Client: The target is a HepT family RNase toxin from a type VII toxin-antitoxin system in Oscillatoriales: MDSGLVEMRLQLLNKYLKTLQDFQSVSLNEFLDSFDNQLIVERLLYLILDISLGINRHILLTDYQGFPETNELCFLELGKNGIIASDLAYNLADWIRIRDILEYQHENIDLKVVYACISRALEEYPLYMRQVNNYLNSLEVNNG

The starting binder is a nanobody: EVQLVESGGGLVQAGGSLRLSCVASGITLGSGSNAWYRQPPGNERDWVATIFGGEALYADSVKGRFTVSRDNAKNTLYLQMNSLEPEDTATYYCWDTFNLIWGQGTLVTVSS

Predicted structure:
Amino acid sequence: MDSGLVEMRLQLLNKYLKTLQDFQSVSLNEFLDSFDNQLIVERLLYLILDISLGINRHILLTDYQGFPETNELCFLELGKNGIIASDLAYNLADWIRIRDILEYQHENIDLKVVYACISRALEEYPLYMRQVNNYLNSLEVNNG
Amino acid sequence: EVQLVESGGGLVQAGGSLRLSCVASGITLGSGSNAWYRQPPGNERDWVATIFGGEALYADSVKGRFTVSRDNAKNTLYLQMNSLEPEDTATYYCWDTFNLIWGQGTLVTVSS
């Protein structure tokens, strides 16, 4: 386990979430009317999803010798191994469809769903970060 | 076979209430993204409400009067419509965002 790498990635994730938080005061109509806001939020959501998947794969590969076949399974396997709560793992696995649409199917983006992701990300990802931090701290106690 | 089937439409007086249901089969709604749209007679299909996980969004014209919800045990999406107005007259459609599936529609007529 390279816990320093995971900690650095969690710091980036936190930075993205703090930036996303600035958009909580933007109403749905303002969001739908602003192409700039749409692009910024879409990019932030992609980065949040992408870096969390990177954290997940690192933990599973190094500590559980697992290589899940799909991105969805990466979240579910964290839940199975007790790294994050099972219900949180299930909720975050739903996000994979959003990441794929943002990366590969830009013309199929539903802006109402993107807007809903702002509040959902700001509720779910702080829990994810805290639980991953708790996991890293448990490794330090056991090692030392 | 994957289907979304709406029900609960009908004739109602202005100021009344109605609850629409959309039962999914062949897919699980879960915490995914579902929506209600409506098509007034002779007009385009307009967005009404979206639910994604525990987050709900509404068009301005229905905010405060309509509530979207989902019962995962029954695999059913709901639209509770209160304080109905004649302008709410339309065929209401259920939508699954990730599977790109429309329901057949259910007609709501609000008389003055």
């Amino acid at each position: 386990m390279d816990s320093g790498l995971v900690e650095m990635r969690l710091q980036l994730l936190n930075k993205y979430l703090k930036t996303l938080q600035d958009f909580q005061s933007v109403s749905l109509n303002e969001f739908l009317d602003s192409f700039d806001n749409q692009l910024i939020v879409e990019r932030l959501l992609y980065l949040i999803l992408d870096i969390s998947l990177g954290i997940n794969r690192h933990i599973l590969l190094t500590d559980y010798q697992g290589f899940p076949e799909t991105n969805e399974l990466c979240f579910l396997e964290l839940g199975k191994n007790g790294i994050i709560a099972s219900d949180l793992a299930y909720n975050l696995a739903d996000w994979i469809r959003i990441r794929d649409i943002l990366e590969y199917q830009h013309e199929n983006i539903d802006l109402k769903v993107v807007y809903a992701c702002i509040s959902r990300a700001l509720e779910e990802y702080p829990l994810y970060m805290r639980q991953v931090n708790n996991y890293l701290n448990s490794l330090e106690v056991n090692n030392g | 076979e994957v289907q979304l089937v709406e029900s609960g439409g009908g004739l109602v007086q202005a100021g009344g209430s109605l609850r629409l249901s959309c039962v999914a089969s062949g897919i699980t709604l879960g915490s995914g993204s579902n929506a209600w749209y409506r098509q007034p007679p002779g007009n385009e299909r307009d967005w009404v409400a979206t639910i994604f996980g525990g987050e709900a969004l509404y068009a301005d014209s229905v905010k405060g009067r309509f509530t979207v919800s989902r019962d995962n045990a029954k695999n059913t999406l709901y639209l509770q419509m209160n304080s109905l107005e004649p302008e709410d007259t339309a065929t209401y459609y259920c939508w699954d965002t990730f599977n790109l599936i429309w329901g057949q529609g259910t007609l709501v007529t609000v008389s003055s």

Where do they meet?

Consultant: On a mostly helical face of the toxin. Binder Phe52 lies against target Ile98, Val113, Ala116, Cys117 and Arg120, while binder Phe98 covers Arg97, Ile98 and Ile101. Binder Trp47 and Leu57 both rest on target Leu28 and Lys112. Numbering is sequential along each chain, with no antibody scheme. All structures and binding effects here are computed, and none is an experimental finding.

Client: Mutations are all in the binder, and the parent is the best design so far. Does Thr97→Ser improve binding?

Consultant: No, predicted binding is much worse. Thr97, in CDR3, rests against target Asp110. Serine keeps the hydroxyl and drops a methyl group, yet the variant has no reliable placement on the toxin. The contacts don't explain so large an effect.

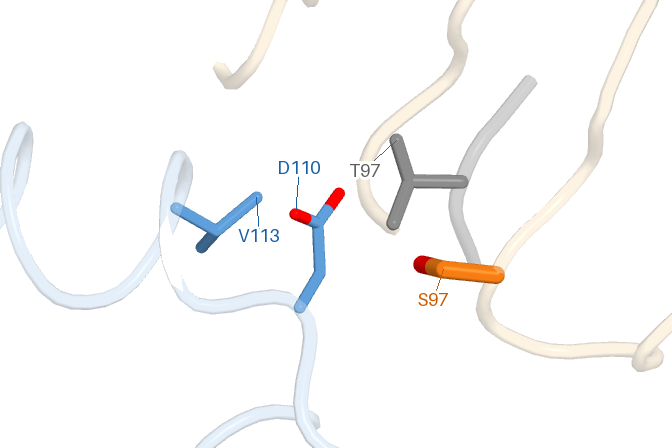
Thr97→Ser beside target Asp110 and Val113, with the old side chain gray, the new one orange and target residues blue. Each close-up shows one of several predicted models, with close polar atoms joined by dashes; the description keeps to bonds found in a majority of the models.

Client: Could Gly53→Gln weaken the interaction?

Consultant: Yes, it likely weakens it greatly. Gly53, in CDR2, only grazes target Arg120, and glutamine leaves the binding position uncertain. The loop may need glycine's small size or backbone freedom.

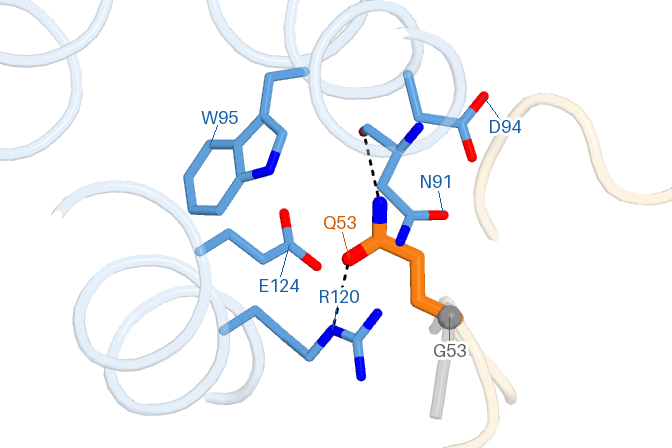
Gly53→Gln with target Asp94, Trp95 and Arg120.

Client: How would you estimate the effect of Ser31→Arg with Thr50→Asp?

Consultant: They likely impair binding severely. Ser31, in CDR1, hydrogen-bonds to target Asp94, and Thr50, in CDR2, brushes Lys112 and Val113. Opposite charges might seem suited to Asp94 and Lys112, but no convincing complex emerges, and either mutation could be responsible.

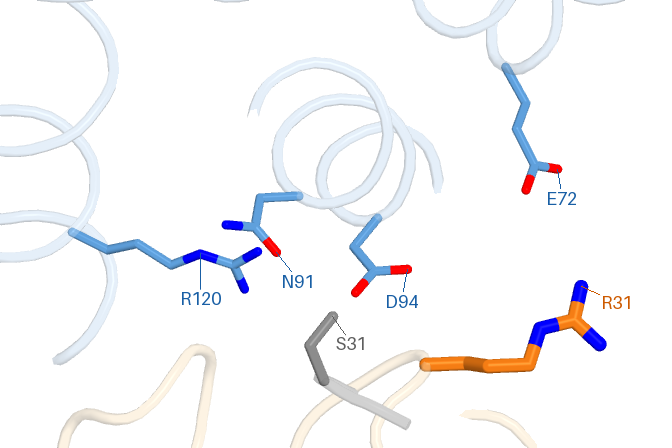
Ser31→Arg overlaid on the parent's pose, with target Asn91, Asp94 and Arg120.

Client: What is the expected outcome of Ser33→Ala relative to the parent?

Consultant: Likely improved. Ser33, in CDR1, hardly reaches target Val113, whereas alanine sits against it. A methyl group probably suits that nonpolar neighbor better than a hydroxyl does. This variant becomes the parent.

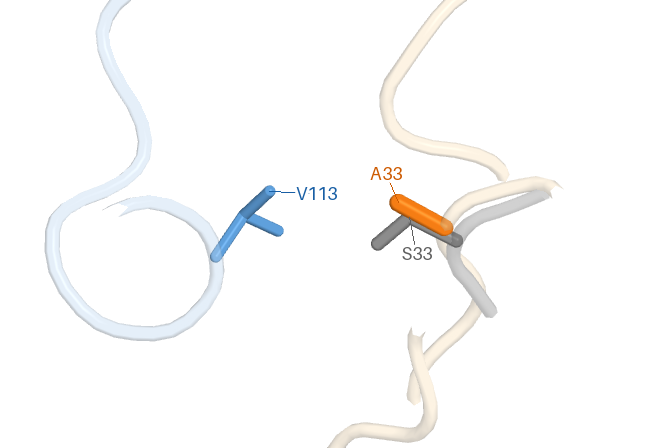
Ser33→Ala next to target Val113.

Client: With Leu57→Pro and Asn99→Arg, does the variant still hold on as well?

Consultant: No, it is predicted to hold less well. Leu57, in CDR2, spans target Leu28, Lys112, Tyr115 and Ala116, while proline keeps only Ala116. In CDR3, arginine replaces a faint contact with target Arg97 by a nearby like charge. Either could hurt, and new hydrogen bonds from binder Ser31 to Asp94 and Arg120 apparently don't compensate.

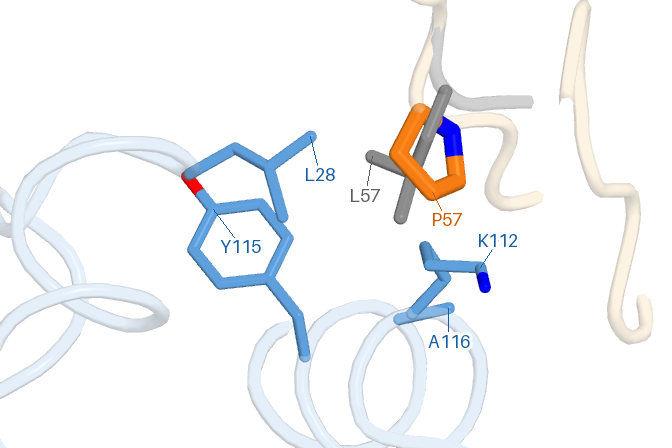
Leu57→Pro with target Leu28, Lys112, Tyr115 and Ala116.

Client: Does Phe52→Arg improve binding?

Consultant: No, the prediction is far worse, with no dependable pose. The CDR2 ring covers a largely nonpolar patch of target Ile98, Val113, Ala116 and Cys117, bordered by Arg120. Arginine would presumably bury a charge there, close to another positive one.

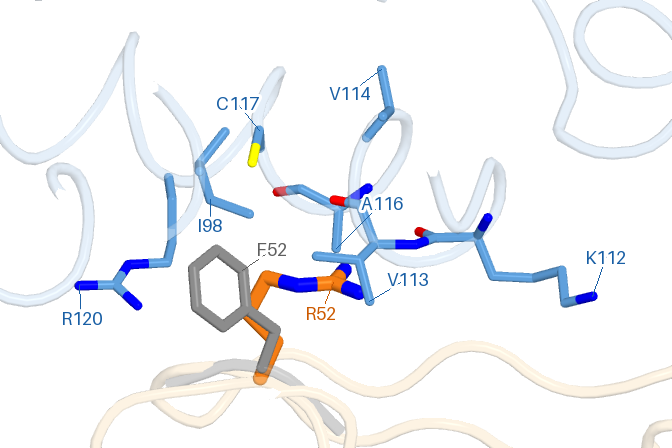
Phe52→Arg overlaid on the parent's pose, with target Ile98, Val113, Ala116, Cys117 and Arg120.

Client: Could Ser31→Asp, Phe52→Gln, Gly53→Phe and Leu57→Ile together weaken the interaction?

Consultant: Yes, probably by a lot, and the binder finds no clear position. Aspartate would face target Asp94, where serine made a hydrogen bond. CDR2 also loses its ring at 52, gains bulk at 53 and changes branching at 57. Their effects can't be separated.

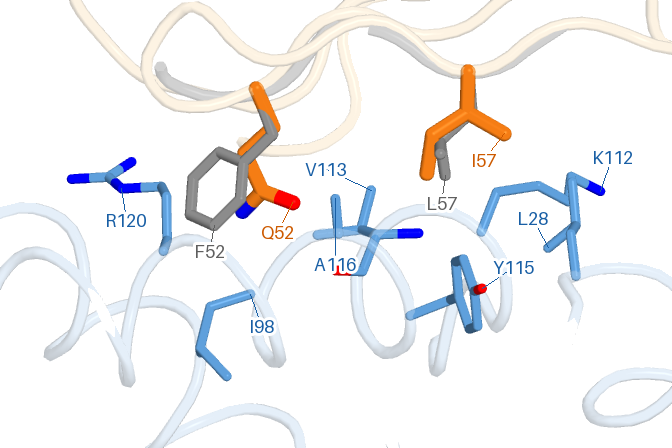
Phe52→Gln and Leu57→Ile overlaid on the parent's pose, with target Leu28, Ile98, Tyr115 and Ala116.

Client: What is your estimate for Asn34→Gln, Leu57→Asn, Thr97→Phe and Phe98→Lys?

Consultant: Likely a major impairment, with no trustworthy complex. Asn34, in CDR1, has no steady target contact, but the others do. In this parent Thr97 hydrogen-bonds to target Asp110, which phenylalanine's side chain cannot do. Asparagine and lysine put polar groups where Leu57 and Phe98 supplied nonpolar surface. Any of these might contribute.

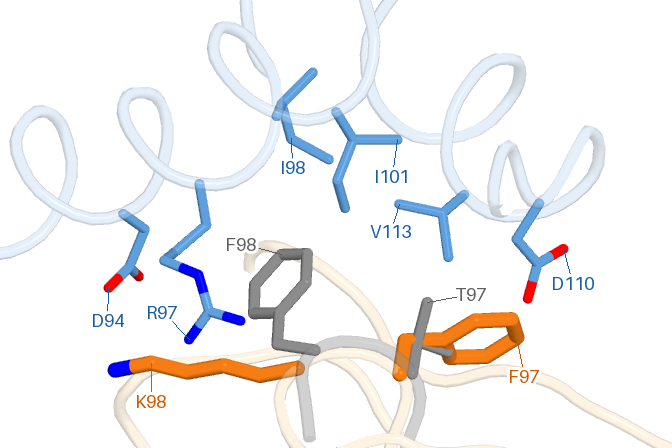
Thr97→Phe and Phe98→Lys overlaid on the parent's pose, with target Arg97, Ile98, Ile101 and Asp110.

Client: How should Glu55→Ile with Thr97→Ser compare with the parent?

Consultant: Binding is likely improved. Glu55, in CDR2, touches target Ser119 but sits near the like charge of Glu123. Isoleucine removes that charge and lies against Ala116, Ser119 and Arg120. Ser97 keeps the hydrogen bond to Asp110, though it gives up Val113, and binder Leu57 loses Leu28.

Relief of repulsion and broader packing at 55 are plausible reasons, but that mutation isn't isolated. Ser97 fared badly in the starting design, so its effect seems to depend on context. Both mutations carry forward.

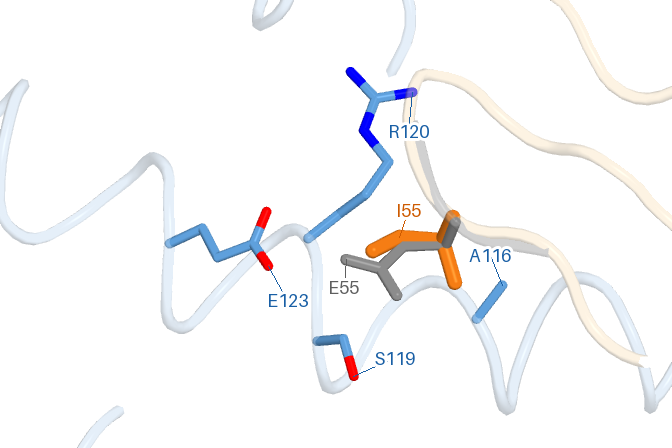
Glu55→Ile with target Ala116, Ser119, Arg120 and Glu123.

Client: Does a variant with Thr28→Asn, Gly54→Ser, Ile55→Val and Leu100→Lys hold on as well?

Consultant: Yes, and it is predicted to hold better. Binder position 28, in CDR1, makes no steady contact either way. Ser54 adds a glancing contact with target Glu123, and Val55 keeps Ala116 and Arg120 but lets go of Ser119. In CDR3, Lys100 only skims Asn108, where leucine sat snugly. These contacts don't account for the gain. All four mutations enter the parent.

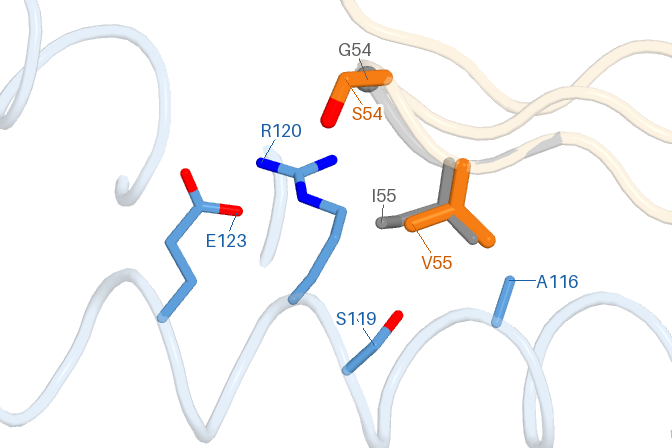
Ile55→Val and Gly54→Ser with target Ala116, Ser119, Arg120 and Glu123.

Client: Does Phe98→Ala improve binding?

Consultant: No, it makes predicted binding much worse. The CDR3 ring lies across target Arg97, Ile98 and Ile101, and alanine reaches only Arg97. Uncovering the isoleucines probably removes an important hydrophobic anchor.

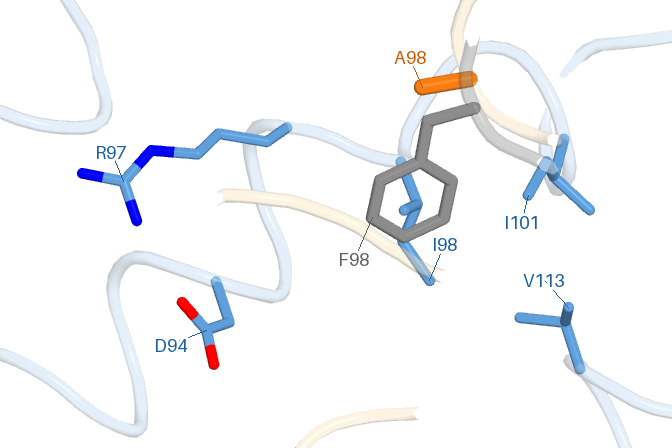
Phe98→Ala with target Arg97, Ile98 and Ile101.

Client: Could Ser31→Asn, Phe52→Arg, Leu57→Ile and Tyr58→Lys weaken the interaction?

Consultant: Yes, a large loss is likely, and the pose is unresolved. In the parent, Ser31 and Tyr58 only brush target Asp94 and Leu28, respectively, while Phe52 and Leu57 pack broadly. Arg52 was very damaging alone, so it may suffice here, though that doesn't clear the others.

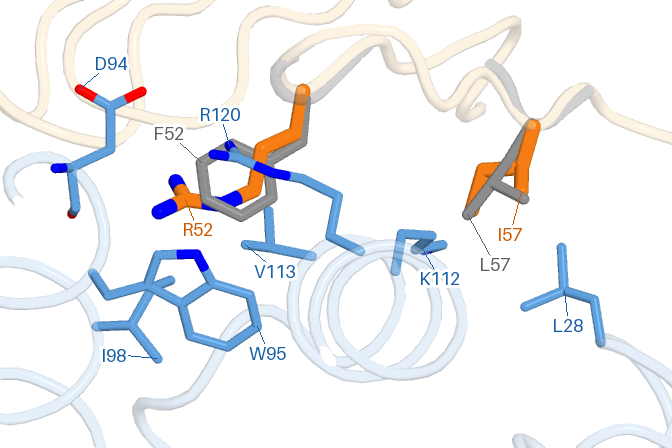
Phe52→Arg and Leu57→Ile overlaid on the parent's pose, with target Ile98, Lys112, Val113 and Arg120.

Client: Would you estimate that Leu57→Tyr improves, impairs or maintains binding?

Consultant: It likely impairs it sharply. Leucine fits against target Lys112, Tyr115 and Ala116, and tyrosine keeps Tyr115 and Ala116 but loses Lys112. Leucine's compact branched shape may nestle against the lysine's carbon chain in a way a flat ring cannot.

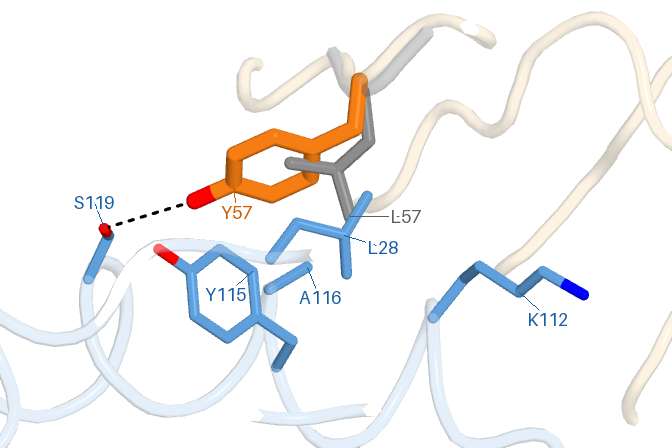
Leu57→Tyr with target Lys112, Tyr115 and Ala116.

Client: What outcome do you expect from Leu57→Glu?

Consultant: Likely much weaker binding than the parent's. Glutamate also keeps target Tyr115 and Ala116 and loses Lys112, forming no salt bridge with it. Binder Phe52 comes off Ala116 too. This spot seems to reward nonpolar fit more than a complementary charge.

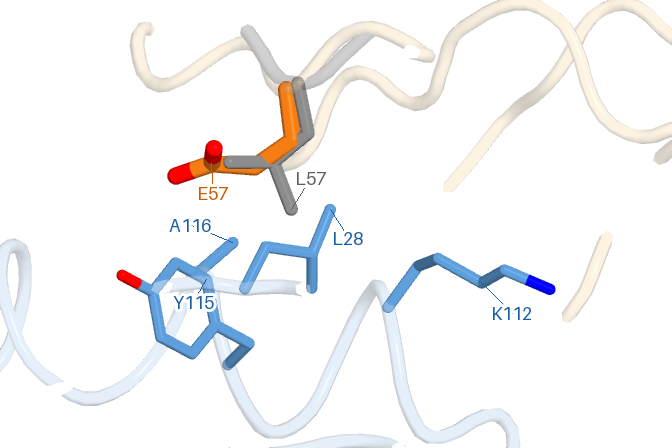
Leu57→Glu with target Lys112, Tyr115 and Ala116.

Client: Does the Leu57→Tyr, Asn99→Thr variant still hold on as well?

Consultant: No, its modelled hold is far poorer, with no settled position. Asn99 has only a marginal contact with target Arg97 to lose. Tyrosine at 57 was already costly alone, and threonine doesn't rescue it.

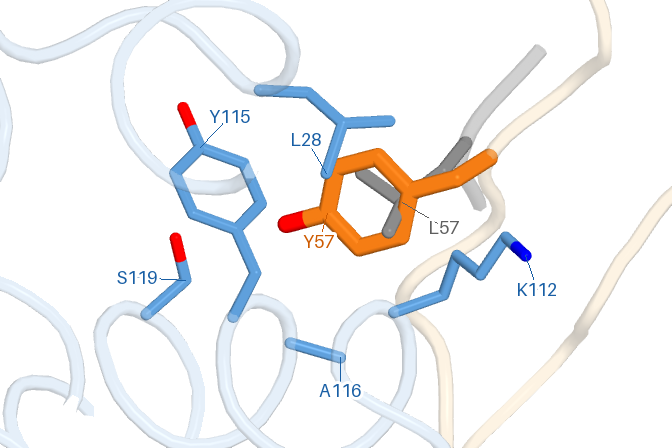
Leu57→Tyr with target Leu28, Lys112, Tyr115 and Ala116.

Client: Does Gly53→Asn improve binding?

Consultant: No, it is predicted to be worse. Asparagine grazes target Arg120 just as glycine does, so the contacts show no cause. Along with the glutamine result, it suggests a preference for glycine, perhaps for the loop's shape.

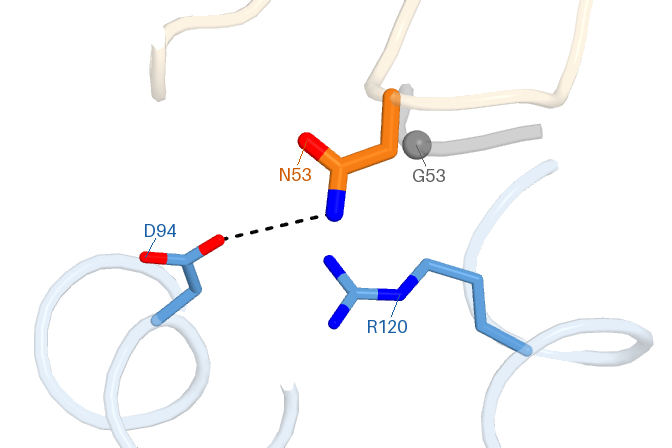
Gly53→Asn with target Asp94 and Arg120.

Client: Could Ser31→Asp, Leu57→Tyr, Phe98→Trp and Lys100→Ser weaken the interaction?

Consultant: Yes, likely by a wide margin, with no credible placement. Ser31 and Lys100 have only light contacts, with target Asp94 and Asn108. Aspartate might repel Asp94, and tryptophan might crowd Ile98 and Ile101. With the unfavorable Tyr57 present, though, neither can be judged separately.

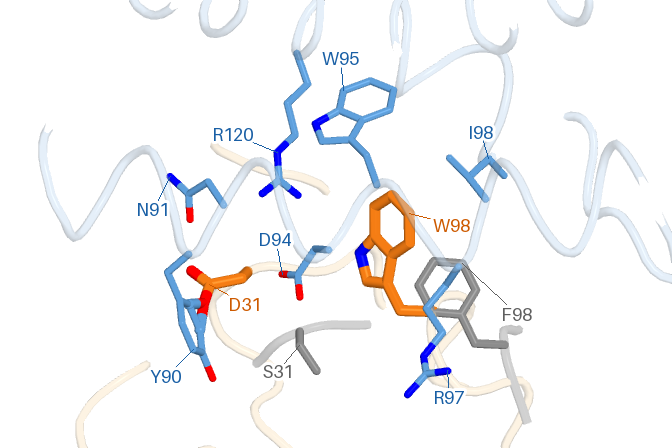
Phe98→Trp and Ser31→Asp with target Asp94, Arg97 and Ile98.

Client: What is your estimate for Thr50→Val, Phe52→Tyr, Gly53→Arg and Ser54→Asp?

Consultant: They likely impair binding greatly, and the binder moves to another surface. In the parent, this CDR2 stretch faces target Lys112, the patch around Ala116, and Glu123. Now Val50 meets Asp36, Leu39 and Ile40, while Tyr52 lies against Thr19, Phe23 and Ile40 and hydrogen-bonds to Asp22. Arg53 forms a salt bridge with Asp22, and Asp54 with Lys15. Attractive pairings like these evidently need not make up for leaving the original site.

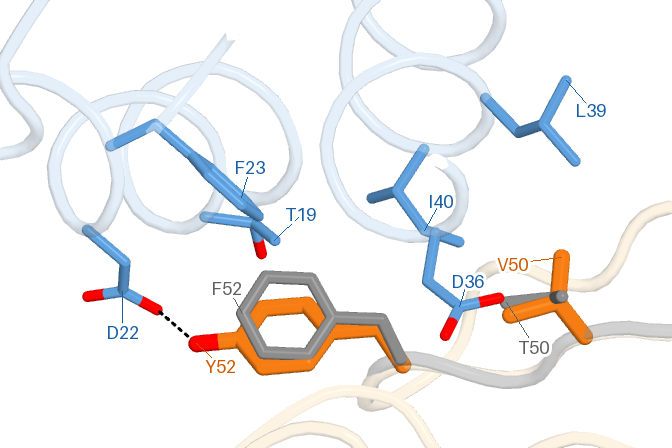
Phe52→Tyr and Thr50→Val, with the parent overlaid on the variant's pose, beside target Thr19, Asp22, Phe23, Asp36, Leu39 and Ile40.

Client: Which design is best overall?

Consultant: The one carrying Thr28→Asn, Ser33→Ala, Gly54→Ser, Glu55→Val, Thr97→Ser and Leu100→Lys. It is predicted to bind far better than the start, with a confidently modelled interface: EVQLVESGGGLVQAGGSLRLSCVASGINLGSGANAWYRQPPGNERDWVATIFGSVALYADSVKGRFTVSRDNAKNTLYLQMNSLEPEDTATYYCWDSFNKIWGQGTLVTVSS

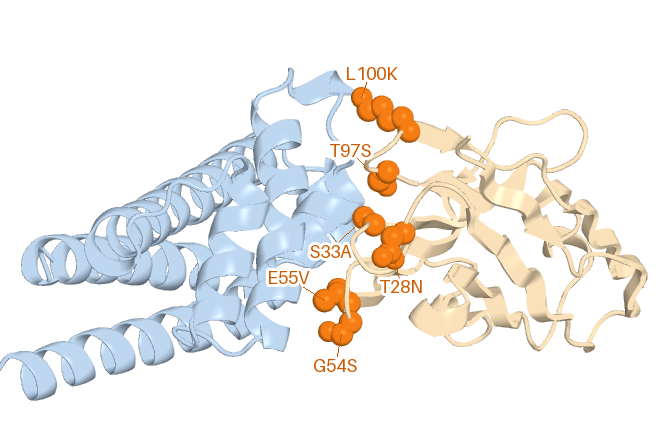
The whole final complex, with the target pale blue, the binder pale orange and side chains that differ from the start as orange spheres.

Client: What does this target want from a binder?

Consultant: The predictions favor closely fitted nonpolar side chains. They want Phe52 over target Ile98, Ala116, Cys117 and Arg120, Phe98 over Arg97, Ile98 and Ile101, and Leu57 against Lys112, Tyr115 and Ala116. Alanine at binder 33 suits target Val113, and an uncharged, branched residue at 55 appears to suit Ala116 and Arg120.

Around that core, the best design keeps hydrogen bonds from binder Ser97 to target Asp110 and from framework Asp60 to Asn29. Binder Trp47 rests on Leu28 and Lys112, with Thr50 also on Lys112, although the individual worth of these contacts is untested.

The predictions argue against a positive charge at 52, shrinking 98, putting tyrosine or glutamate at 57, and replacing Gly53. More tentatively, they favor keeping like charges away from target Arg97 and Glu123.